Client: The target is an HD domain-containing protein from Flavobacteriaceae: MTAMTIKSITRYCSEILQNDKCKNLPFHNFAHTQEVIDNVFLISNAIGLQPKEVDFIAIAACFHDTGFSETYEGHEEVSKRLAAQYLSKTNCSQTEIERVLSCIDATKMPQNPLNVYDKVLCDADLFHLGTTNYMYRNMLLRKEWELFCDTVMTDKEWHLLNIKFLEEYRFKTAYGKEVLEKGKQENLNKLKQLIRIR

The starting binder is a nanobody, numbered sequentially: QGQLVESGGGLVQPGGSLRLSCADAGDGFSYQSVAWYRQAPGKERELVARIKRDGSAFYADFVKGRFTISRDNAKSTLYLQMNSLKPEDTAMYYCARRYLELYDNDDYYYWGQGTRVTVSA

Predicted starting complex, target first:
């Protein structure tokens, strides 16, 4: 698959995500999808994957949240269907299509990736946990829960929930373990300081 | 995972009252919206009332001021005070709440087994 093919798929998926059901989601919007695509390339280059291998992970990233155009609950199965429908009209073999679907499926929580490709997409999807952008992305998810999931927490409740998650979550790739885990620990320390002051 | 247990149902005459309770042994009750639904024989399950964490409530139109939903977050318990009961209120009553996990893109409803309310004519 060429760089032009990835750009075409990205445009196709961005149009799906303009749907009225999902276009205003604070966290699960096209900006998130674009970040995940960029993170796939970053992680894949850092761990030495071949360009052909990276292409199908990037396609999985493009499609992985498209199911929000139809449903919040169970969106991964819808995302897989949309990916299969699109790719069946290309030169992809059935084996290549199934690899894309497996990567999408691996983003479903709890993550249980079986191979390096799944691990790349999983780390790309939660990349922000290990970055200085974490607090901003965390705020967007909190806002999404309030506006679209009818769930409102105090600051302390929200921070404690996130502390538990960061303590349990582990990045999967060598890049995630060596680089993102360090940033995650910094974010965990920030959250712990917030609950001590408040 | 979370278990919801309804109680307080029974047989009552028209115009009577019942108080339903729903105990939640699971995590997350205190920050989730919780709701009562009902299902009469041969009909679809329908929302009766929903209450947010802050106590603000929504009622289905057929309630018309007869029912009051409330919650005790410290006890993880949801209540439905049902007054001026009518034969049409005869149904199985269920409590439900959403279940959310961080970065889990699915949200689920947990349902209790229900408690039966019978309003005999």
């Amino acid at each position: 698959m060429t760089a032009m093919t990835i750009k075409s798929i990205t445009r196709y998926c961005s149009e799906i995500l303009q749907n009225d059901k999902c276009k205003n989601l604070p966290f699960h919007n096209f900006a998130h999808t674009q970040e995940v695509i960029d993170n796939v390339f970053l992680i894949s280059n850092a761990i030495g994957l071949q360009p052909k291998e990276v292409d199908f992970i990037a396609i999985a990233a493009c499609f992985h949240d498209t199911g929000f155009s139809e449903t919040y609950e169970g969106h991964e199965e819808v995302s897989k269907r949309l990916a299969a429908q699109y790719l069946s009209k290309t030169n992809c073999s059935q084996t290549e299509i199934e690899r894309v679907l497996s990567c999408i499926d691996a983003t479903k929580m709890p993550q249980n990736p079986l191979n390096v490709y799944d691990k790349v997409l999983c780390d790309a999807d939660l990349f922000h946990l290990g970055t200085t952008n974490y607090m901003y992305r965390n705020m967007l998810l909190r806002k999404e829960w309030e506006l679209f999931c009818d769930t409102v927490m105090t600051d302390k409740e929200w921070h404690l929930l996130n502390i538990k998650f960061l303590e349990e979550y582990r990045f999967k790739t060598a890049y995630g373990k060596e680089v993102l885990e360090k940033g995650k620990q910094e974010n965990l320390n920030k959250l712990k300081q917030l609950i001590r002051i408040r | 995972q979370g278990q919801l247990v309804e109680s307080g149902g029974g047989l009552v005459q028209p115009g009577g009252s019942l108080r339903l309770s729903c105990a939640d042994a699971g995590d997350g009750f205190s920050y989730q919206s919780v709701a009562w639904y009902r299902q009469a024989p041969g009909k679809e399950r329908e929302l009766v009332a929903r209450i947010k964490r802050d106590g603000s409530a929504f009622y289905a139109d057929f309630v018309k001021g007869r029912f009051t939903i409330s919650r005790d977050n410290a006890k993880s318990t949801l209540y439905l005070q049902m007054n001026s009961l009518k034969p049409e209120d005869t149904a199985m009553y269920y409590c439900a709440r959403r279940y959310l996990e961080l970065y889990d893109n699915d949200d689920y409803y947990y349902w209790g087994q229900g408690t039966r309310v019978t309003v005999s004519a």

Consultant: Every structure and binding outcome here is predicted, and none is measured.

Client: The first variant changes leucine 102 to threonine and tyrosine 103 to valine. Binder Leu102 nestles against target Trp145, Trp158 and Phe165, while Tyr103 meets target Leu126, Leu129 and Leu141 and hydrogen-bonds to His128. Is binding better or worse?

Consultant: Far worse, by prediction, so the starting design remains the baseline. No reliable binding arrangement emerges. These shorter side chains probably leave the target's hydrophobic surface poorly covered.

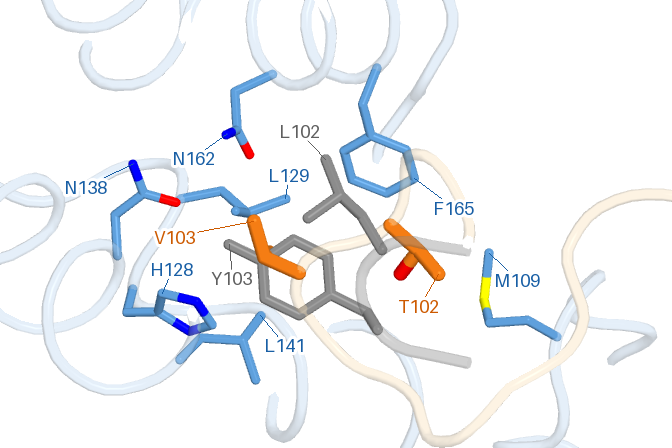
Leucine 102 to threonine and tyrosine 103 to valine, with old side chains gray, new ones orange, and target residues including His128 and Phe165 blue. In every panel, a dashed line is a polar contact in that particular model; a bond that most other predictions lack is treated as absent in the text.

Client: Would serine 33 to valine with arginine 50 to proline mature affinity? Binder Ser33 hydrogen-bonds to target Asp150, which Arg50 only grazes.

Consultant: No, predicted affinity erodes severely, and the binder cannot be placed with confidence. Valine lacks the bonding hydroxyl, and proline may distort the nanobody's strand.

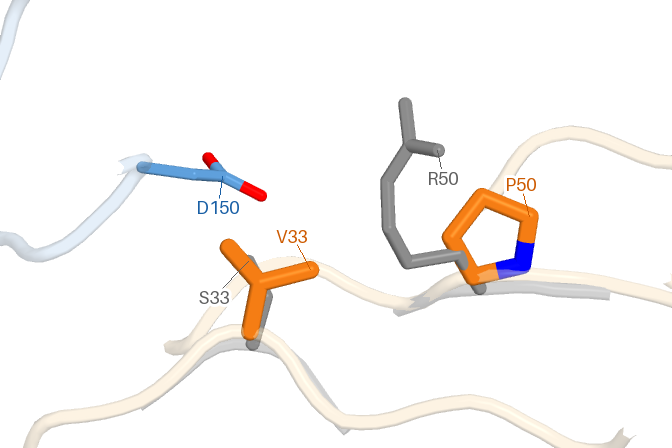
Serine 33 to valine and arginine 50 to proline, overlaid on the baseline pose beside target Asp150.

Client: How would binding shift with tyrosine 103 to leucine and tyrosine 108 to histidine? Binder Tyr103 bonds to target His128 amid hydrophobic residues; binder Tyr108 has no lasting contact.

Consultant: It would likely weaken greatly, leaving no dependable pose. Leucine is hydrophobic but lacks tyrosine's ring and hydroxyl, a plausible cause, although the histidine may contribute.

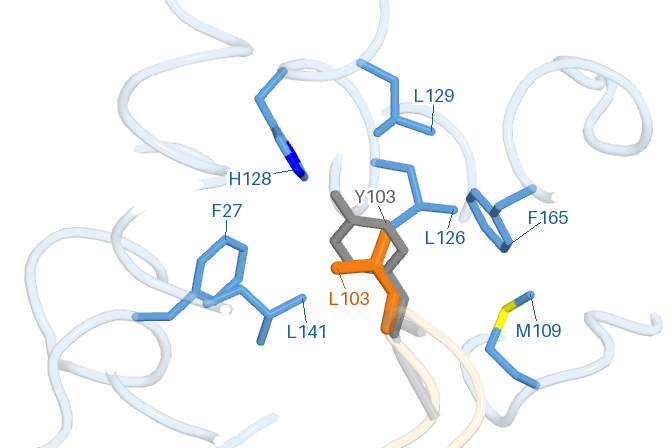
Tyrosine 103 to leucine among target Leu126, His128, Leu141 and Phe165.

Client: Label lysine 52 to arginine with asparagine 105 to tyrosine as gain, loss or neutral. Binder Lys52 forms a salt bridge with target Asp150, and Asn105 hydrogen-bonds to target His75.

Consultant: A predicted gain, and both changes enter the baseline. Arg52 keeps the bridge. Tyr105 hydrogen-bonds to target His28, lies against Phe68, Tyr72 and His75, and makes a backbone bond with Gly74. Engaging this aromatic patch may help, but neither change is tested alone.

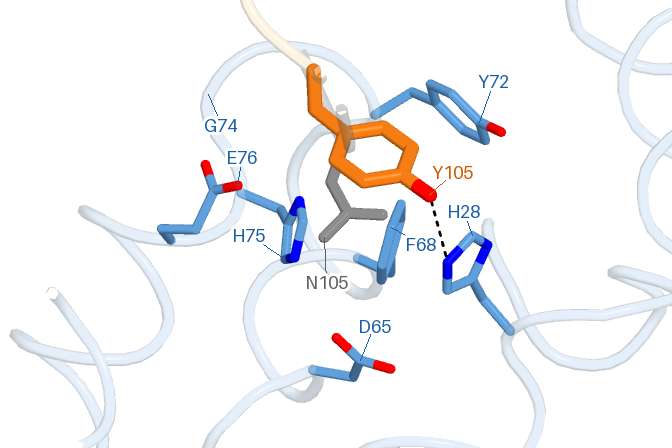
Asparagine 105 to tyrosine beside target His28, Phe68, Tyr72 and His75.

Client: Does tyrosine 31 to alanine with valine 34 to leucine leave affinity intact? Binder Tyr31 rests on target Met153 and Glu157; Val34 makes no consistent contact.

Consultant: Predicted affinity actually increases, so both carry forward. Ala31 bonds backbone to backbone with target Val152, and binder Arg53 gains a backbone hydrogen bond and packing with target Asp150. The smaller residue may let the loop settle closer, while Leu34, still without steady contact, could act internally.

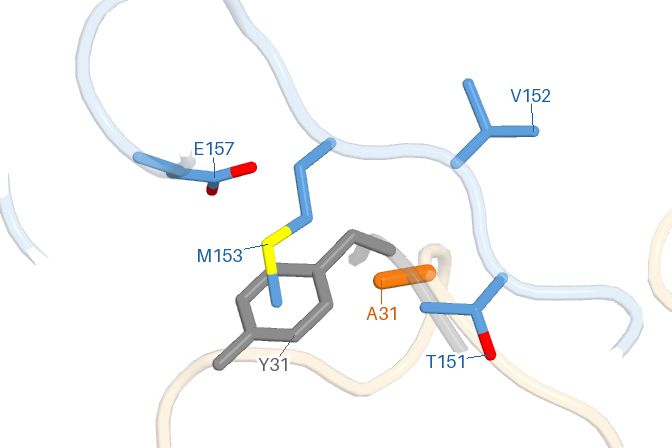
Tyrosine 31 to alanine near target Val152, Met153 and Glu157.

Client: Is binding better or worse with aspartate 104 to isoleucine and aspartate 107 to histidine? Binder Asp104 touches target Met109, and Asp107 sits against the similarly charged target Glu73.

Consultant: Far worse in the prediction. The new residues keep those partners, but binder Tyr105 loses its backbone bond to target Gly74, and packing shifts elsewhere. The aspartates may help shape their loop, CDR3.

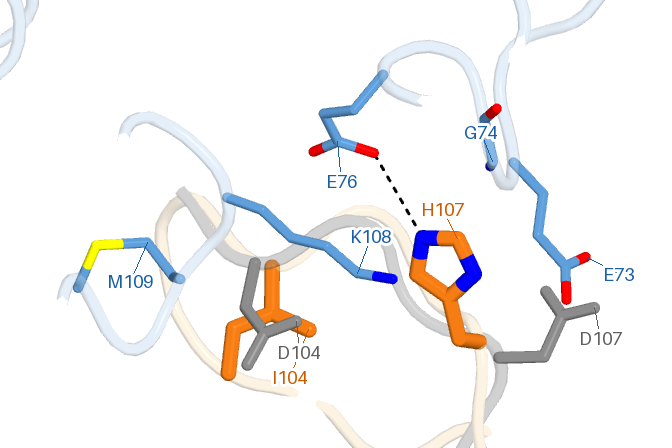
Aspartate 104 to isoleucine and aspartate 107 to histidine near target Met109 and Glu73.

Client: Would arginine 52 to lysine with aspartate 107 to glycine count as affinity-maturing? Binder Arg52 bridges to target Asp150, and Asp107 adjoins target Glu73.

Consultant: No, modelled affinity erodes. Lys52 touches Asp150 without a salt bridge, and Gly107 loses steady target contact. Since lysine forms that bridge in the starting design, a loop loosened by glycine may be part of the explanation.

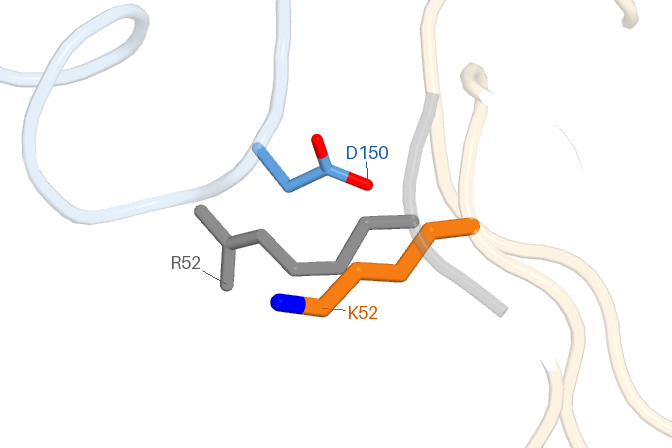
Arginine 52 to lysine beside target Asp150.

Client: How would binding respond to glutamine 32 to threonine and glutamate 101 to lysine? Binder Gln32 only brushes target Asp150 and Thr151, as Glu101 does target Trp145 and Leu161.

Consultant: It would probably strengthen, and this becomes the baseline. Thr32 hydrogen-bonds to Thr151 and the backbone of Asp150, while Lys101 merely skims Trp145. The new bonds could explain the predicted gain, though the charge reversal may contribute.

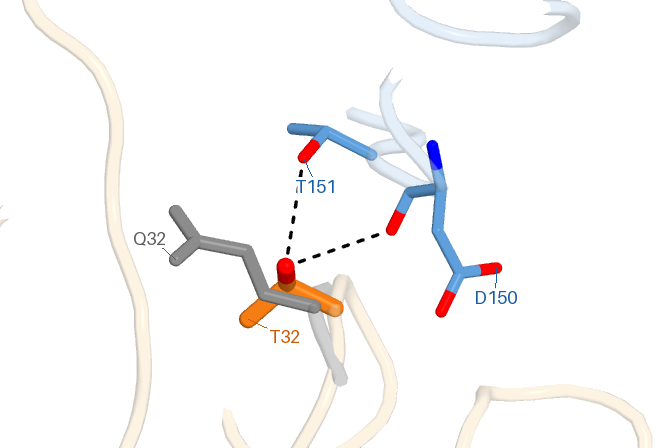
Glutamine 32 to threonine beside target Asp150 and Thr151.

Client: Is arginine 52 to glycine with leucine 102 to phenylalanine a gain, a loss or neutral? Binder Arg52 leans on target Asp150, and Leu102 sits among target Trp145, Trp158 and Leu161.

Consultant: A large predicted loss, without a trustworthy pose. Phenylalanine may be too bulky for that site, while glycine removes the side chain that meets Asp150.

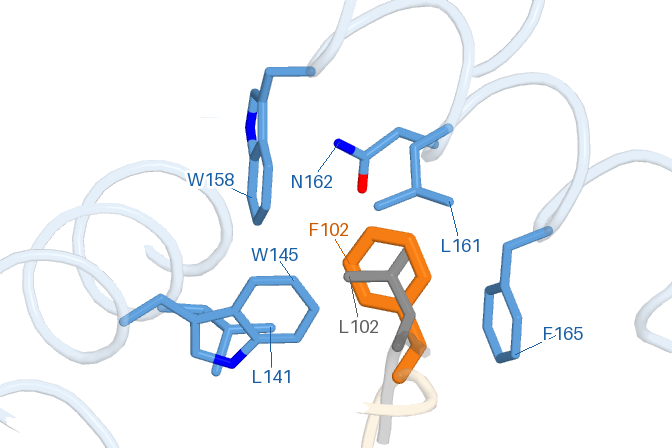
Leucine 102 to phenylalanine among target Trp145, Trp158, Leu161 and Phe165.

Client: Does affinity stay intact with aspartate 104 to glutamate and aspartate 107 to lysine? These binder aspartates neighbor target Met109 and Glu73, respectively.

Consultant: No, computed affinity drops sharply. Glu104 still touches Met109, and Lys107 even forms a salt bridge with Glu73, but binder Arg98 loses its hydrogen bond to the backbone of target Cys149. Pairing opposite charges apparently fails to offset a disturbance elsewhere in the loop.

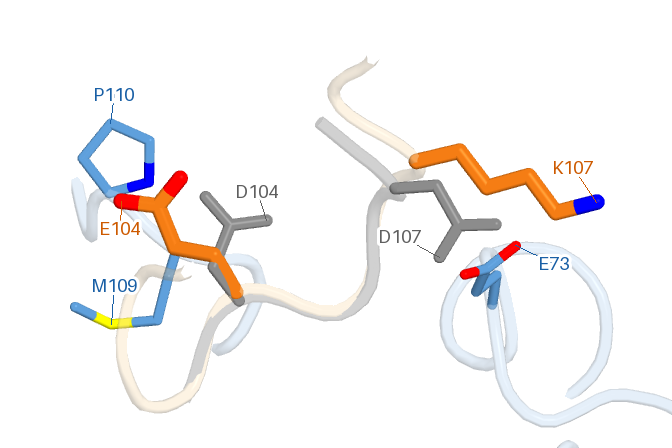
Aspartate 104 to glutamate and aspartate 107 to lysine near target Met109 and Glu73.

Client: Tell me whether arginine 98 to asparagine with tyrosine 105 to glutamine binds better or worse. Binder Arg98 bonds to target Cys149, and Tyr105 occupies the aromatic patch around target His28.

Consultant: Much worse, as modelled, with no convincing placement. Asparagine is probably too short to reach Cys149, and glutamine gives up the ring packing; their shares cannot be separated.

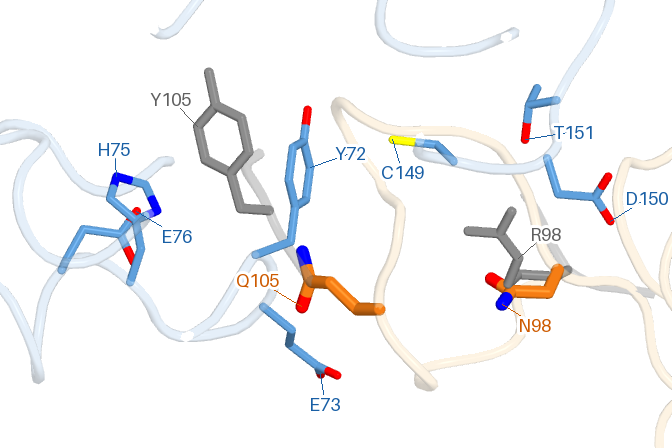
Arginine 98 to asparagine and tyrosine 105 to glutamine, overlaid on the baseline pose near target Cys149, Tyr72 and His75.

Client: Would arginine 52 to asparagine with tyrosine 105 to serine mature affinity? Binder Arg52 contacts target Asp150; Tyr105 contacts target His28, Phe68, Tyr72 and His75.

Consultant: No, predicted affinity stays about flat, and the baseline stands. Asn52 still meets Asp150, while Ser105 hydrogen-bonds to His75 and the backbone of Tyr72. Binder Arg98 gains a bond to Asp150 as Ser33 loses one. New polar contacts may compensate for the missing ring.

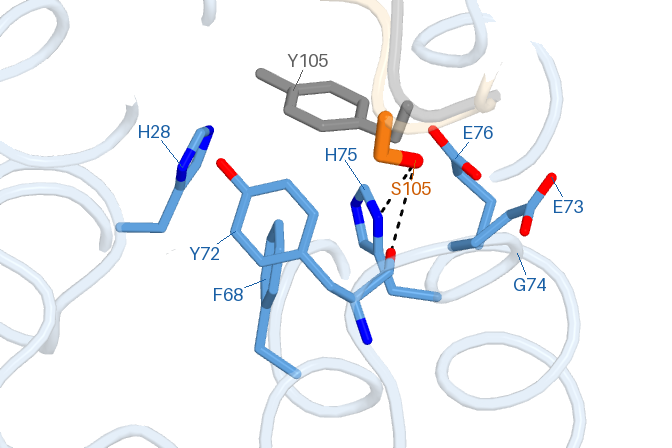
Tyrosine 105 to serine beside target His28, Tyr72 and His75.

Client: How would binding shift with arginine 53 to lysine and aspartate 107 to arginine? Binder Arg53 touches target Val152 and Asp150, with a backbone bond to the latter; Asp107 lies near target Glu73.

Consultant: It is expected to weaken. Arg107 gains a salt bridge and backbone bond with Glu73, but Lys53 retains only Val152. Losing hold of Asp150 may outweigh the new pairing.

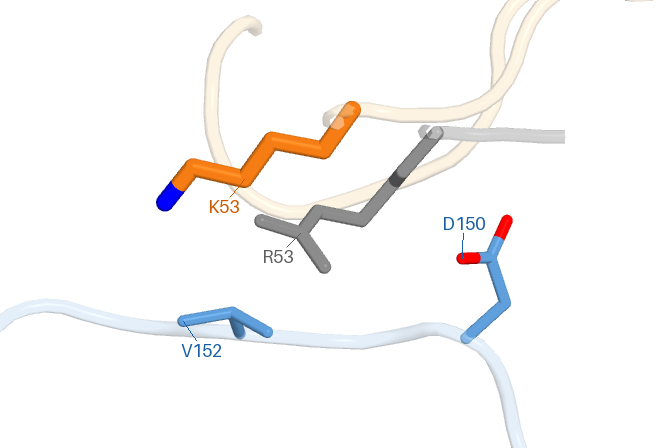
Arginine 53 to lysine beside target Asp150 and Val152.

Client: Gain, loss or neutral for leucine 100 to tryptophan with tyrosine 103 to leucine? Binder Leu100 rests against target Trp145 and Cys149, and Tyr103 fills the site around target His128.

Consultant: A heavy predicted loss, with the binding arrangement uncertain. Tryptophan may crowd its neighbors, but leucine at 103 also appears in an earlier loss, so the blame is unclear.

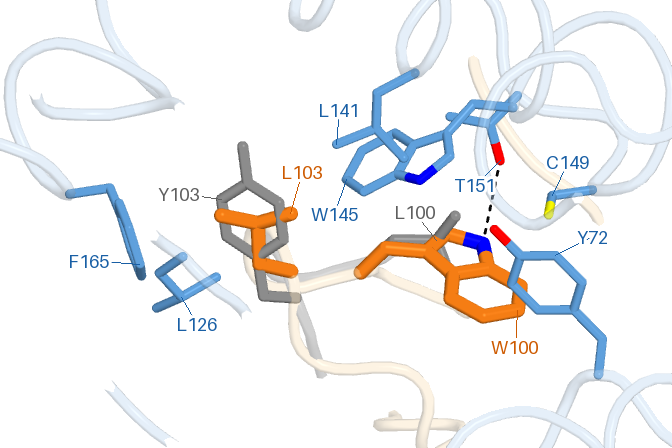
Leucine 100 to tryptophan and tyrosine 103 to leucine near target Leu141, Trp145 and Cys149.

Client: Does leucine 100 to isoleucine with leucine 102 to proline preserve affinity? Both binder leucines touch target Trp145, and Leu102 also reaches target Trp158, Leu161, Asn162 and Phe165.

Consultant: No, predicted affinity drops. Ile100 keeps Trp145 and trades target Cys149 for Thr151, while Pro102 loses Trp158 and Asn162. Proline probably fills the site less completely.

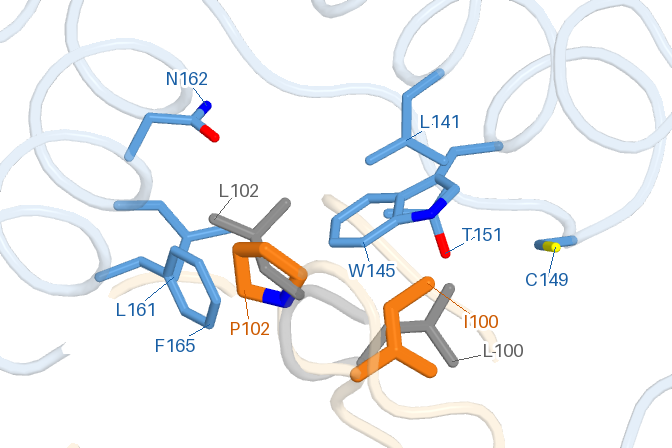
Leucine 100 to isoleucine and leucine 102 to proline near target Trp145, Thr151 and Phe165.

Client: Better or worse with threonine 32 to tyrosine and tyrosine 103 to leucine? Binder Thr32 hydrogen-bonds to target Asp150 and Thr151, and Tyr103 to target His128.

Consultant: Far worse by prediction, and no pose is credible. Both changes remove bonding hydroxyls from their positions, and a ring at 32 may not fit.

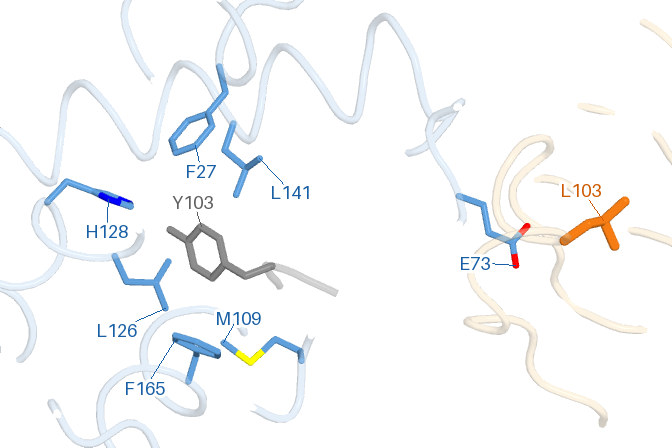
Tyrosine 103 to leucine, overlaid on the baseline pose among target Leu126, His128 and Phe165.

Client: Would threonine 32 to arginine with tyrosine 105 to phenylalanine be affinity-maturing? Binder Thr32 bonds to target Asp150 and Thr151, and Tyr105 to target His28.

Consultant: No, computed affinity erodes. Phe105 keeps the aromatic packing without the His28 bond. Arg32 hardly reaches Asp150, and binder Ala31 loses its backbone bond to target Val152. Missing hydrogen bonds at either site could be responsible.

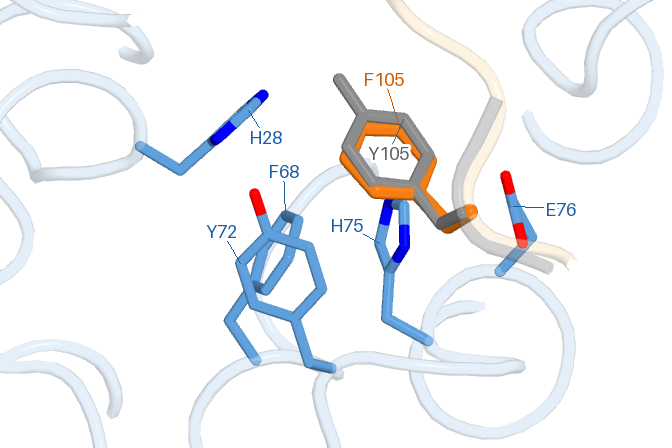
Tyrosine 105 to phenylalanine beside target His28, Phe68, Tyr72 and His75.

Client: How would binding move with threonine 32 to tyrosine and lysine 101 to methionine? Binder Thr32 holds target Asp150 and Thr151, while Lys101 grazes target Trp145.

Consultant: It is predicted to weaken greatly, with no reliable placement. Both variants carrying Tyr32 fare badly, suggesting limited room there, though neither isolates it.

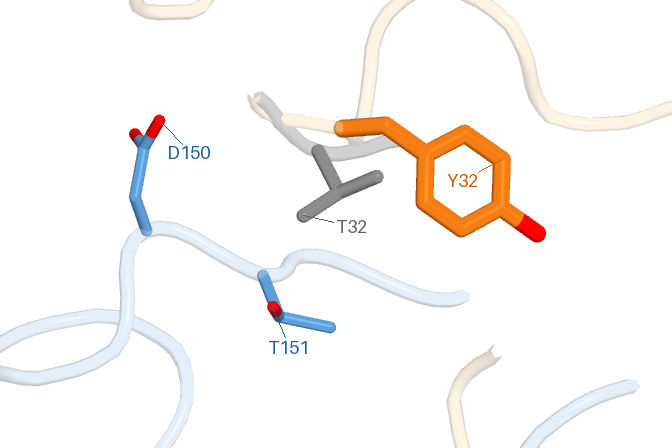
Threonine 32 to tyrosine, overlaid on the baseline pose beside target Asp150 and Thr151.

Client: Which design comes out best overall?

Consultant: The one combining tyrosine 31 to alanine, glutamine 32 to threonine, valine 34 to leucine, lysine 52 to arginine, glutamate 101 to lysine and asparagine 105 to tyrosine. It is predicted to bind far better than the start, with moderate confidence in its interface.

Its sequence is: QGQLVESGGGLVQPGGSLRLSCADAGDGFSATSLAWYRQAPGKERELVARIRRDGSAFYADFVKGRFTISRDNAKSTLYLQMNSLKPEDTAMYYCARRYLKLYDYDDYYYWGQGTRVTVSA

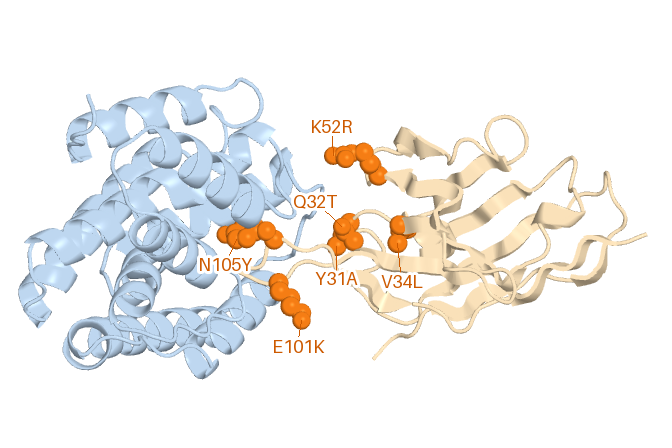
The final complex, with the target pale blue, the binder pale orange and side chains that differ from the start as orange spheres.

Client: What does this target want from a binder?

Consultant: The predictions favor a hydrophobic CDR3 center: binder Leu100 and Leu102 against target Trp145, and Tyr103 packed among the target's leucines while bonding to His128. At binder position 105, they favor a hydrogen-bonding side chain, with tyrosine retained and serine comparable when paired with Asn52.

Along target Cys149 to Val152, they favor hydrogen bonds from the binder's small Ala31, Thr32 and Ser33, supported by Arg53 and Arg98, with Arg52 resting on Asp150.

Because changes come in pairs, individual preferences remain inferences. Still, the predictions argue against bulk at binder position 32, resizing Leu102, or making Tyr103 aliphatic. They also favor keeping binder Asp104 and Asp107: every variant replacing Asp107 fares worse, even those that form a salt bridge with target Glu73.